# Notebook: a four-helix minibinder against a deaminase-domain protein

The target was a CMP/dCMP-type deaminase domain-containing protein from the Terrabacteria group. The binder was a 71-residue minibinder.

Target sequence: MVNELERLLSNSNSPYDKECFSCIVVMKDGNTFSGVTVKNSVFRDAIYAEQAAIARAITSGYKYGDFAEIHIMVSTSNINDLRHINKDMIVEHFEPSSEVFLYDINRNSKIMKVGHLIFNIY

Starting binder sequence: PTLEERFRAFAGDPEEIAQFYVIALKYKRLLEKHGVNSPEARRDYRAVQQSIAAIEAGDKRRAFEVALENQ

Structure prediction before any mutation:
Amino acid sequence: MVNELERLLSNSNSPYDKECFSCIVVMKDGNTFSGVTVKNSVFRDAIYAEQAAIARAITSGYKYGDFAEIHIMVSTSNINDLRHINKDMIVEHFEPSSEVFLYDINRNSKIMKVGHLIFNIY
Amino acid sequence: PTLEERFRAFAGDPEEIAQFYVIALKYKRLLEKHGVNSPEARRDYRAVQQSIAAIEAGDKRRAFEVALENQ
């Protein structure tokens, strides 16, 4: 999982940004979908890695209740840079007890439940 | 960082507090829609209610404490 997340970071189209993200969502049937940060010149049109991964799963026919877990890596050495992920997108698609796996580039890791994401402050 | 430094970061960004509030309101609705039948869902429901009440009362310290307790 972590090796693939690291490899995916190179696929982000934002070479000028200080940080980018990679994401893998794991479905209850074992299928996976990946996403990376996609930036453009209008920042509100940028795509979060978790948005991309979740959107691919939904396009493939999955829905609420089908998501098992989510893994997200940031390209920086500070795992707290993950506090600003798109929590809204995640909580809408994952059950509160589902696990979120967070990593930084140095492979420091943190595991939490989806329901606790909104409380993940600094 | 110290607890006070963490509080200043949370409370010193009005956009962060507003986003937290909006997400808390949305999560409360999602819990109501899907049911609060597990111990974890019940805990989360109680926590989001406390967060919403603290923010609506202007009690940033209490909102911060609720977030820490449920992190």

## The site

Nothing here was measured at the bench: the structures and the effects on binding are all computed predictions.

The site on the target combined a helix bearing the acidic residues D88 and E92, with V91 between them, and a C-terminal stretch running from K113 to Y122. That tail offered greasy and aromatic surface at I118, F119, I121 and Y122. Y64, P96 and S97 completed the patch. In the starting design, the binder's helix 2 lay along the acidic helix, while helices 1, 3 and 4 mostly met the tail. Each round tried one or more edits on the best design so far, called the reference.

## Helices 1 to 4 along the target's tail

Round 1. It seems that A to F at position 9, H to V at position 34 and D to Y at position 44, placed together in the reference, were strongly unfavorable to predicted binding. The reference stayed. In it, the binder's A9 touched the target's Y122, H34 touched Y64, and D44 sat at the edge of G115 and H116. The variant had no trustworthy modelled placement, so its new contacts could not be read. F and Y are much bulkier than A and D, so crowding is one possible reason, but the three edits were not separated.

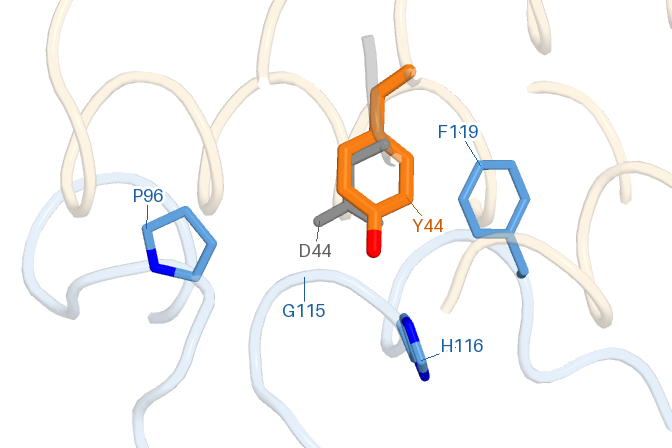
Close-up of D to Y at position 44, laid onto the earlier design's pose, with the old side chain gray, the new one orange and the target's P96, G115, H116 and F119 blue. The close-ups each come from a single predicted structure, whose polar contacts are dashed; a bond that most other predictions lack is treated as absent in the text.

Round 2. E to Q at position 16 was predicted to be binding-neutral, so the reference stayed. On the binder's helix 2, E16 had only skimmed the target's H84 and Y122. Q16 gained a hydrogen bond to the backbone of the target's I121. Q is close to E in size but uncharged; with so little contact to begin with, losing the charge probably cost little.

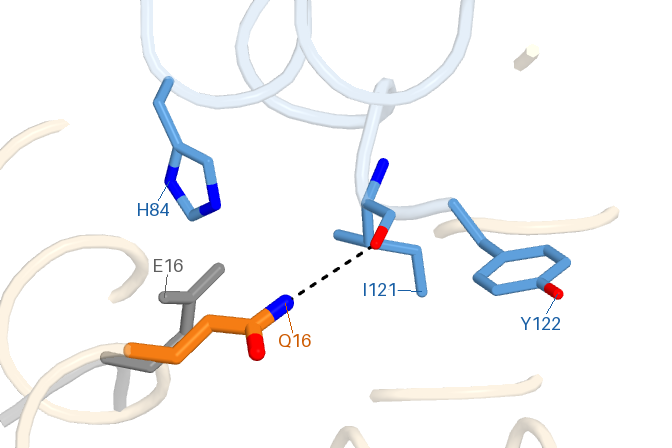
Close-up of E to Q at position 16, with the target's H84, I121 and Y122.

Round 3. Looked at A to M at position 47 with F to G at position 64 today. Predicted call: reduces binding, by a large margin. The reference was kept. The binder's A47, on helix 3, had rested against the target's F119, and F64, on helix 4, against I121. The model could not place the variant reliably. G has no side chain to replace the ring of F64, which may have hurt, though M47 could equally be to blame.

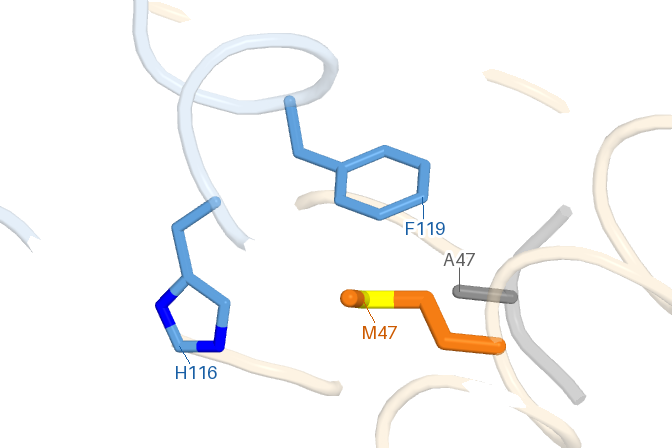
Close-up of A to M at position 47, with the target's H116 and F119.

Round 4. Following A to S at position 47, predicted binding to the target was greatly reduced, and the reference did not change. This edit was made alone, so the loss belonged to it. A47 had been in contact with the target's F119; no dependable pose showed what S47 did instead. S is nearly as small as A but polar, perhaps a poorer match for an aromatic ring.

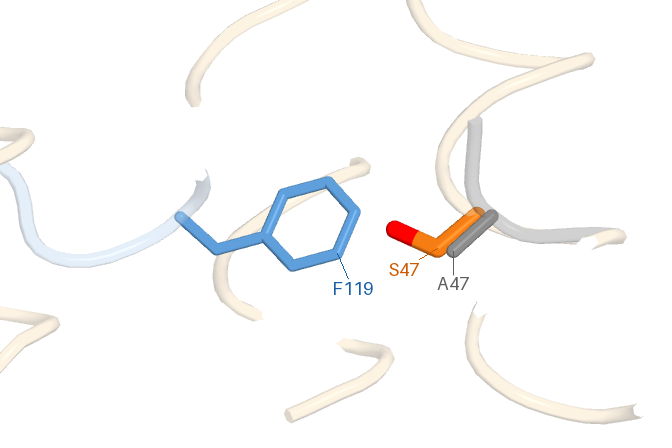
Close-up of A to S at position 47, laid onto the earlier design's pose, with the target's F119.

## Helix 2 beside Y64 and the acidic helix

Round 5. The model suggests that H to R at position 34 left affinity for the target far higher than before. R34 was carried forward into a new reference. H34 had touched the target's Y64; R34 kept that contact and added hydrogen bonds to the backbone of the target's V91 and E92. Elsewhere, the binder's D13 gained a hydrogen bond to Y122, while F20, Y27 and F64 each gave up a contact. The longer, charged side chain probably helped by reaching polar groups while still covering Y64.

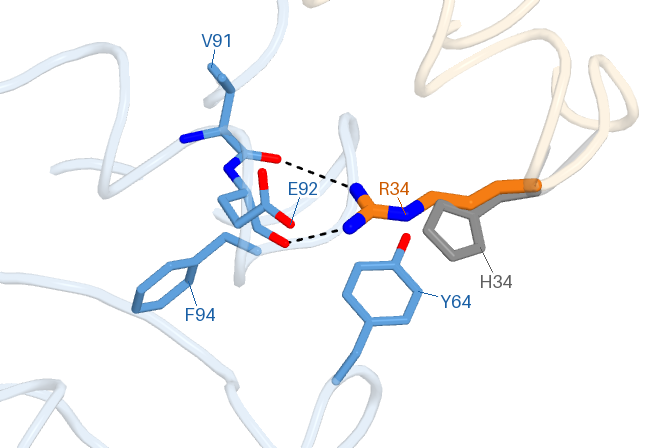
Close-up of H to R at position 34, with the target's Y64, V91, E92 and F94.

Round 6. K to R at position 33 | predicted affinity flag: FLAT. The reference stayed. Neither K33 nor R33, on the binder's helix 2, had a steady contact with the target. Both side chains are long and positively charged, so a small effect is what one would expect.

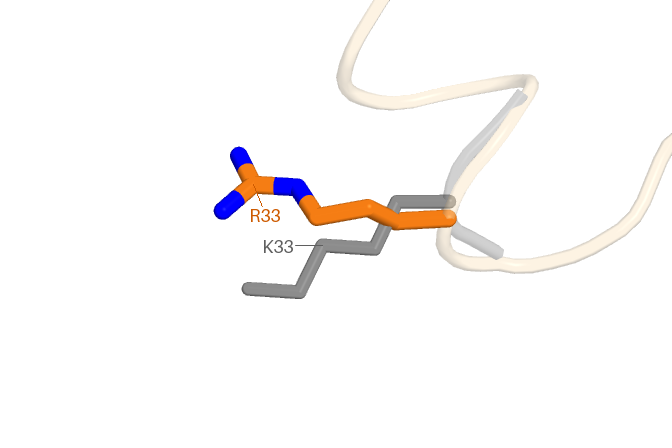
Close-up of K to R at position 33, where no target residue is close enough to be drawn.

## G115, Y122 and the neighboring loops

Round 7. It seems that D to V at position 44, placed in the reference, was strongly unfavorable to predicted binding. The reference was unchanged. D44, on the binder's helix 3, had lain against the target's G115. The edit swapped a charged side chain for a greasy one, but the variant's pose was too uncertain to read, so the contacts do not explain the size of the loss.

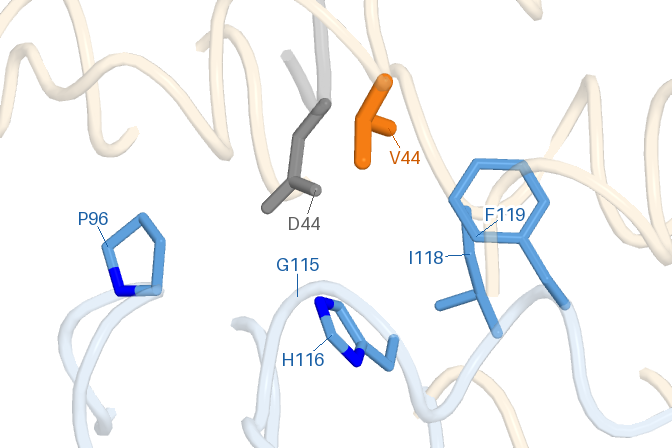
Close-up of D to V at position 44, laid onto the earlier design's pose, with the target's P96, G115, H116, I118 and F119.

Round 8. E to R at position 16 together with F to L at position 20 was predicted to be binding-neutral, and the reference stayed. E16 had touched the target's Y122; R16 instead touched I121 and formed a hydrogen bond to the backbone of N120. F20 had covered F119 and I121, and L20 kept only F119. The binder's F64 picked up I121, while A9, F10 and D13 let go of Y122. Gains and losses may simply have balanced.

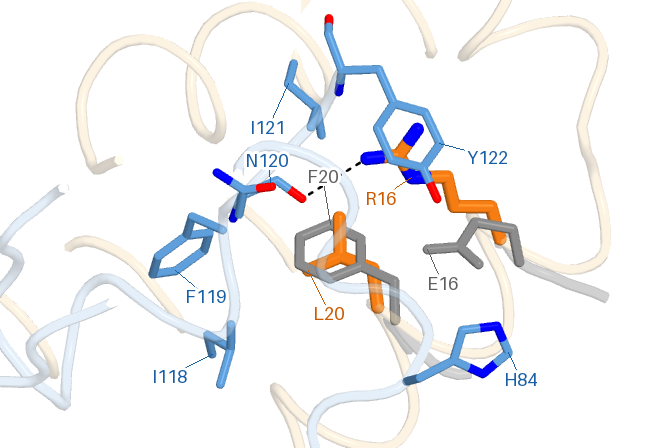
Close-up of E to R at position 16 and F to L at position 20, with the target's H84, I118, F119, N120, I121 and Y122.

Round 9. Looked at E to R at position 16 on its own today. Predicted call: does nothing to binding. The reference was kept. R16 still touched the target's Y122 and added a hydrogen bond to it, but now sat near R83, which carries the same charge. The binder's D13 lost its hydrogen bond to Y122, and E40 lost contact with K113. The new bond was probably offset by the repulsion and these losses.

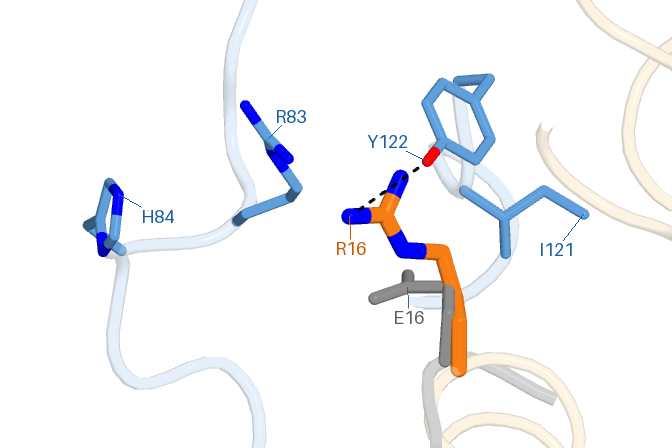
Close-up of E to R at position 16, with the target's R83, H84, I121 and Y122.

Round 10. Following R to L at position 6, D to S at position 13 and R to Q at position 34, predicted binding was greatly reduced. The reference stayed. R6 had made a hydrogen bond to the backbone of the target's Y122, D13 one to Y122 itself, and R34 had bonded to the backbone of V91 and E92. No reliable pose showed what survived. All three edits removed a charge, which may have weakened these polar links, but their shares cannot be told apart.

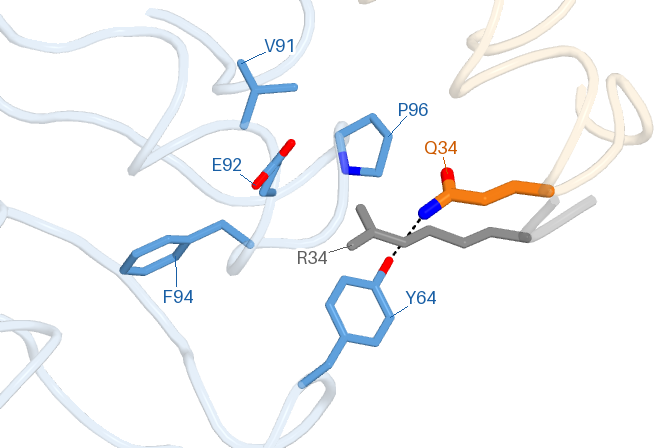
Close-up of R to Q at position 34, with the target's Y64, V91, E92, F94 and P96.

## D88, I118 and the middle of the site

Round 11. The model suggests that I to D at position 23, D to V at position 44 and S to T at position 51 together left affinity higher than before. All three were carried forward. I23 had touched the target's K87, D88 and I118; D23 kept I118 but sat near the like-charged D88. V44 still met G115, and T51, like S51, only grazed F119. The binder's E40 gained P96 and a hydrogen bond to H116, while K26 lost its contacts with D88. E40's new bond may have helped, but the contacts do not fully explain the gain. Since V44 alone had scored poorly in round 7, its effect evidently depended on its surroundings.

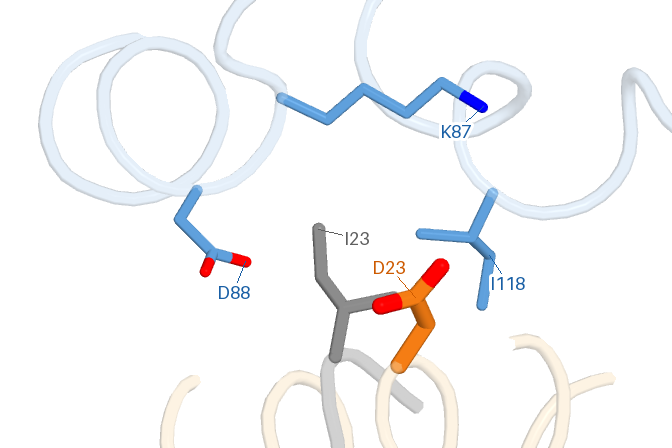
Close-up of I to D at position 23, with the target's K87, D88 and I118.

Round 12. Y to R at position 27, A to V at position 47 and Q to D at position 71 | predicted affinity flag: DOWN, by a wide margin. The reference stayed. R27 gained a salt bridge with the target's D88 but lost the touch on G115 that Y27 had made. V47 merely brushed F119, and D71 lost Q71's hydrogen bond to the F119 backbone. The binder also shifted, and A9, F10 and D13 lost contacts with Y122. The added salt bridge evidently did not make up for the rest; no single edit can be blamed.

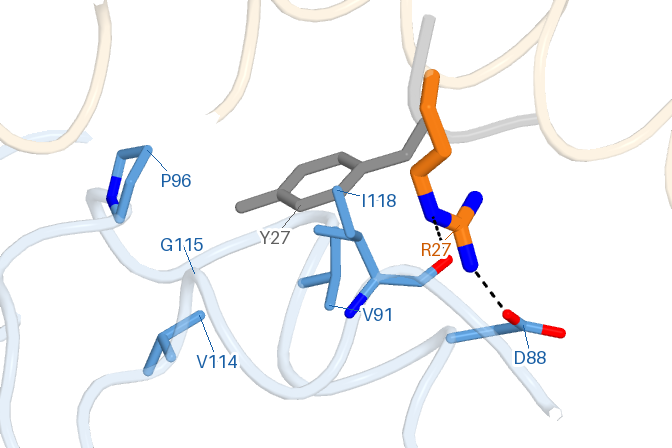
Close-up of Y to R at position 27, with the target's D88, V91, P96, V114, G115 and I118.

Round 13. It seems that F to N at position 10 with R to Y at position 34, placed in the reference, was strongly unfavorable to predicted binding. The reference was kept. F10 had covered the target's I121 and Y122; N10 only skimmed I121. Y34 held on to Y64 but lost R34's salt bridge with E92 and its hydrogen bonds to the backbone of V91 and E92. The pose moved as well. Y carries no positive charge to pair with E92, a likely part of the loss, though N10 was not tested apart.

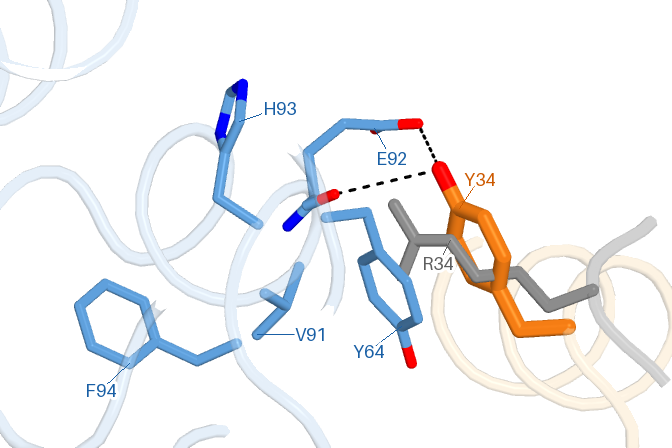
Close-up of R to Y at position 34, with the target's Y64, V91, E92, H93 and F94.

## Helix 2 between Y122 and the acidic helix

Round 14. E to W at position 16 with D to Y at position 23 was a predicted loss for binding, and the reference stayed. E16 had by now formed a salt bridge with the target's R83 while touching Y122. W16 covered I121 and Y122 instead, and Y23 reached K87, D88 and I118, where D23 had met I118 beside D88. Contact with the target grew, yet the prediction fell; the contacts do not explain why.

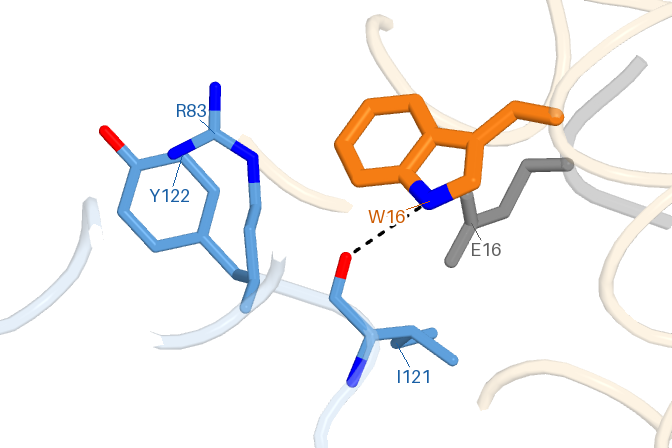
Close-up of E to W at position 16, with the target's R83, I121 and Y122.

Round 15. Looked at E to Y at position 16 with K to P at position 26 today. Predicted call: reduces binding. The reference was unchanged. Y16 touched the target's I121 and Y122 and made a hydrogen bond to the Y122 backbone, but E16's salt bridge with R83 was gone. K26 had held a salt bridge with D88, and P26 had no steady contact at all. P lacks the charge and fits poorly within a helix, so it may have contributed, though the pair was not separated.

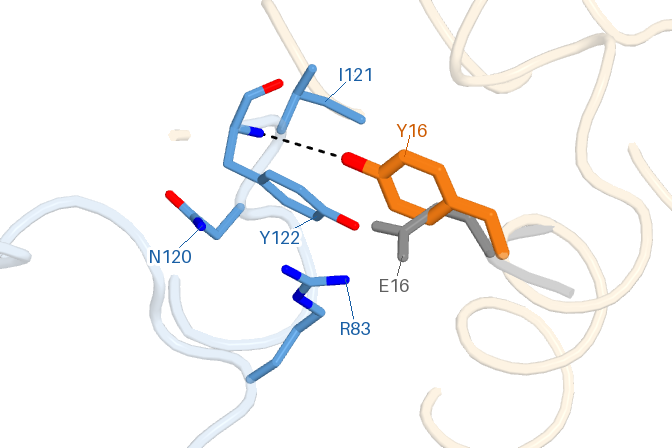
Close-up of E to Y at position 16, with the target's R83, N120, I121 and Y122.

Round 16. Following E to R at position 16 and L to V at position 30, predicted binding to the target was enhanced. Both edits were carried forward. R16 kept the target's Y122 but gave up the salt bridge with R83. V30 kept E92 and lost V91. The binder's K33 gained a salt bridge with E92, a plausible source of help, while R6 and D13 lost contacts with Y122. R16 alone had been neutral on an earlier reference, so the gain may rest on V30 or on the pairing.

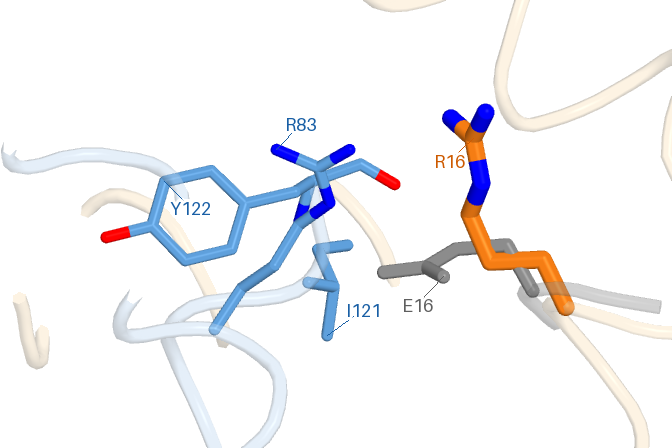
Close-up of E to R at position 16, with the target's R83, I121 and Y122.

Round 17. The model suggests that R to Y at position 16 with F to I at position 20 left affinity far lower than before. The reference stayed. Y16 touched the target's I121 and made a hydrogen bond to the Y122 backbone. F20 had covered F119 and I121, whereas I20 only skimmed I121. I is smaller than F and has no ring, so lost cover over F119 may be part of the reason, but Y16 came with it.

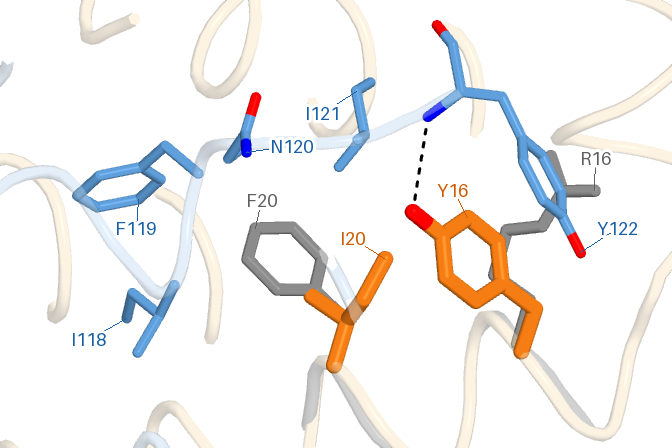
Close-up of R to Y at position 16 and F to I at position 20, with the target's I118, F119, N120, I121 and Y122.

## The final complex

The reference set in round 16 was the overall best, predicted to bind far better than the start. It carried R16, D23, V30, R34, V44 and T51.

Final binder sequence: PTLEERFRAFAGDPERIAQFYVDALKYKRVLEKRGVNSPEARRVYRAVQQTIAAIEAGDKRRAFEVALENQ

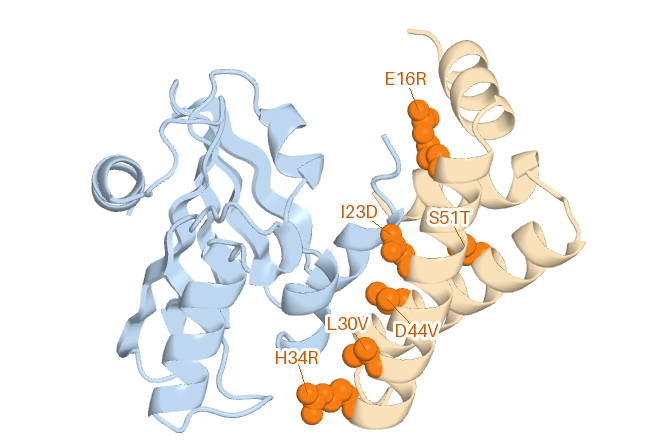
The whole final complex, with the target pale blue, the binder pale orange and the side chains that differ from the start shown as orange spheres.

## What this target wants from a binder

The predictions favor a binder that pairs positive charge with the target's acidic helix and lays small or greasy side chains on its tail.

Position 34 is the clearest case. R, tested alone, brought a large predicted gain by joining Y64 to the E92 region; V, Q and Y there appeared only in sets that lost badly. K26 and K33 add positive charge facing D88 and E92. R at position 33 was neutral when tested, before K33 had formed its salt bridge.

Against the tail, position 47 favors A: S alone was a large predicted loss, and M and V both came in losing sets. Position 20 favors a large greasy side chain that covers F119. F does this, L was tolerated alongside R16, and I came in a losing pair. F10 and Y27 also look worth keeping, though their replacements were never tested alone.

Position 16 is more forgiving. Q and R were each neutral alone, and R later joined a winning pair, while W and Y came only in losing sets despite touching the tail. Extra aromatic contact there is no promise of a gain.

Positions 23, 30 and 44 call for caution. D23 and V30 arrived in winning sets and were never isolated, and V44 was harmful alone but acceptable in company. The predictions favor testing such edits in context, and avoiding polar or bulkier swaps at position 47 and the loss of R34's charge.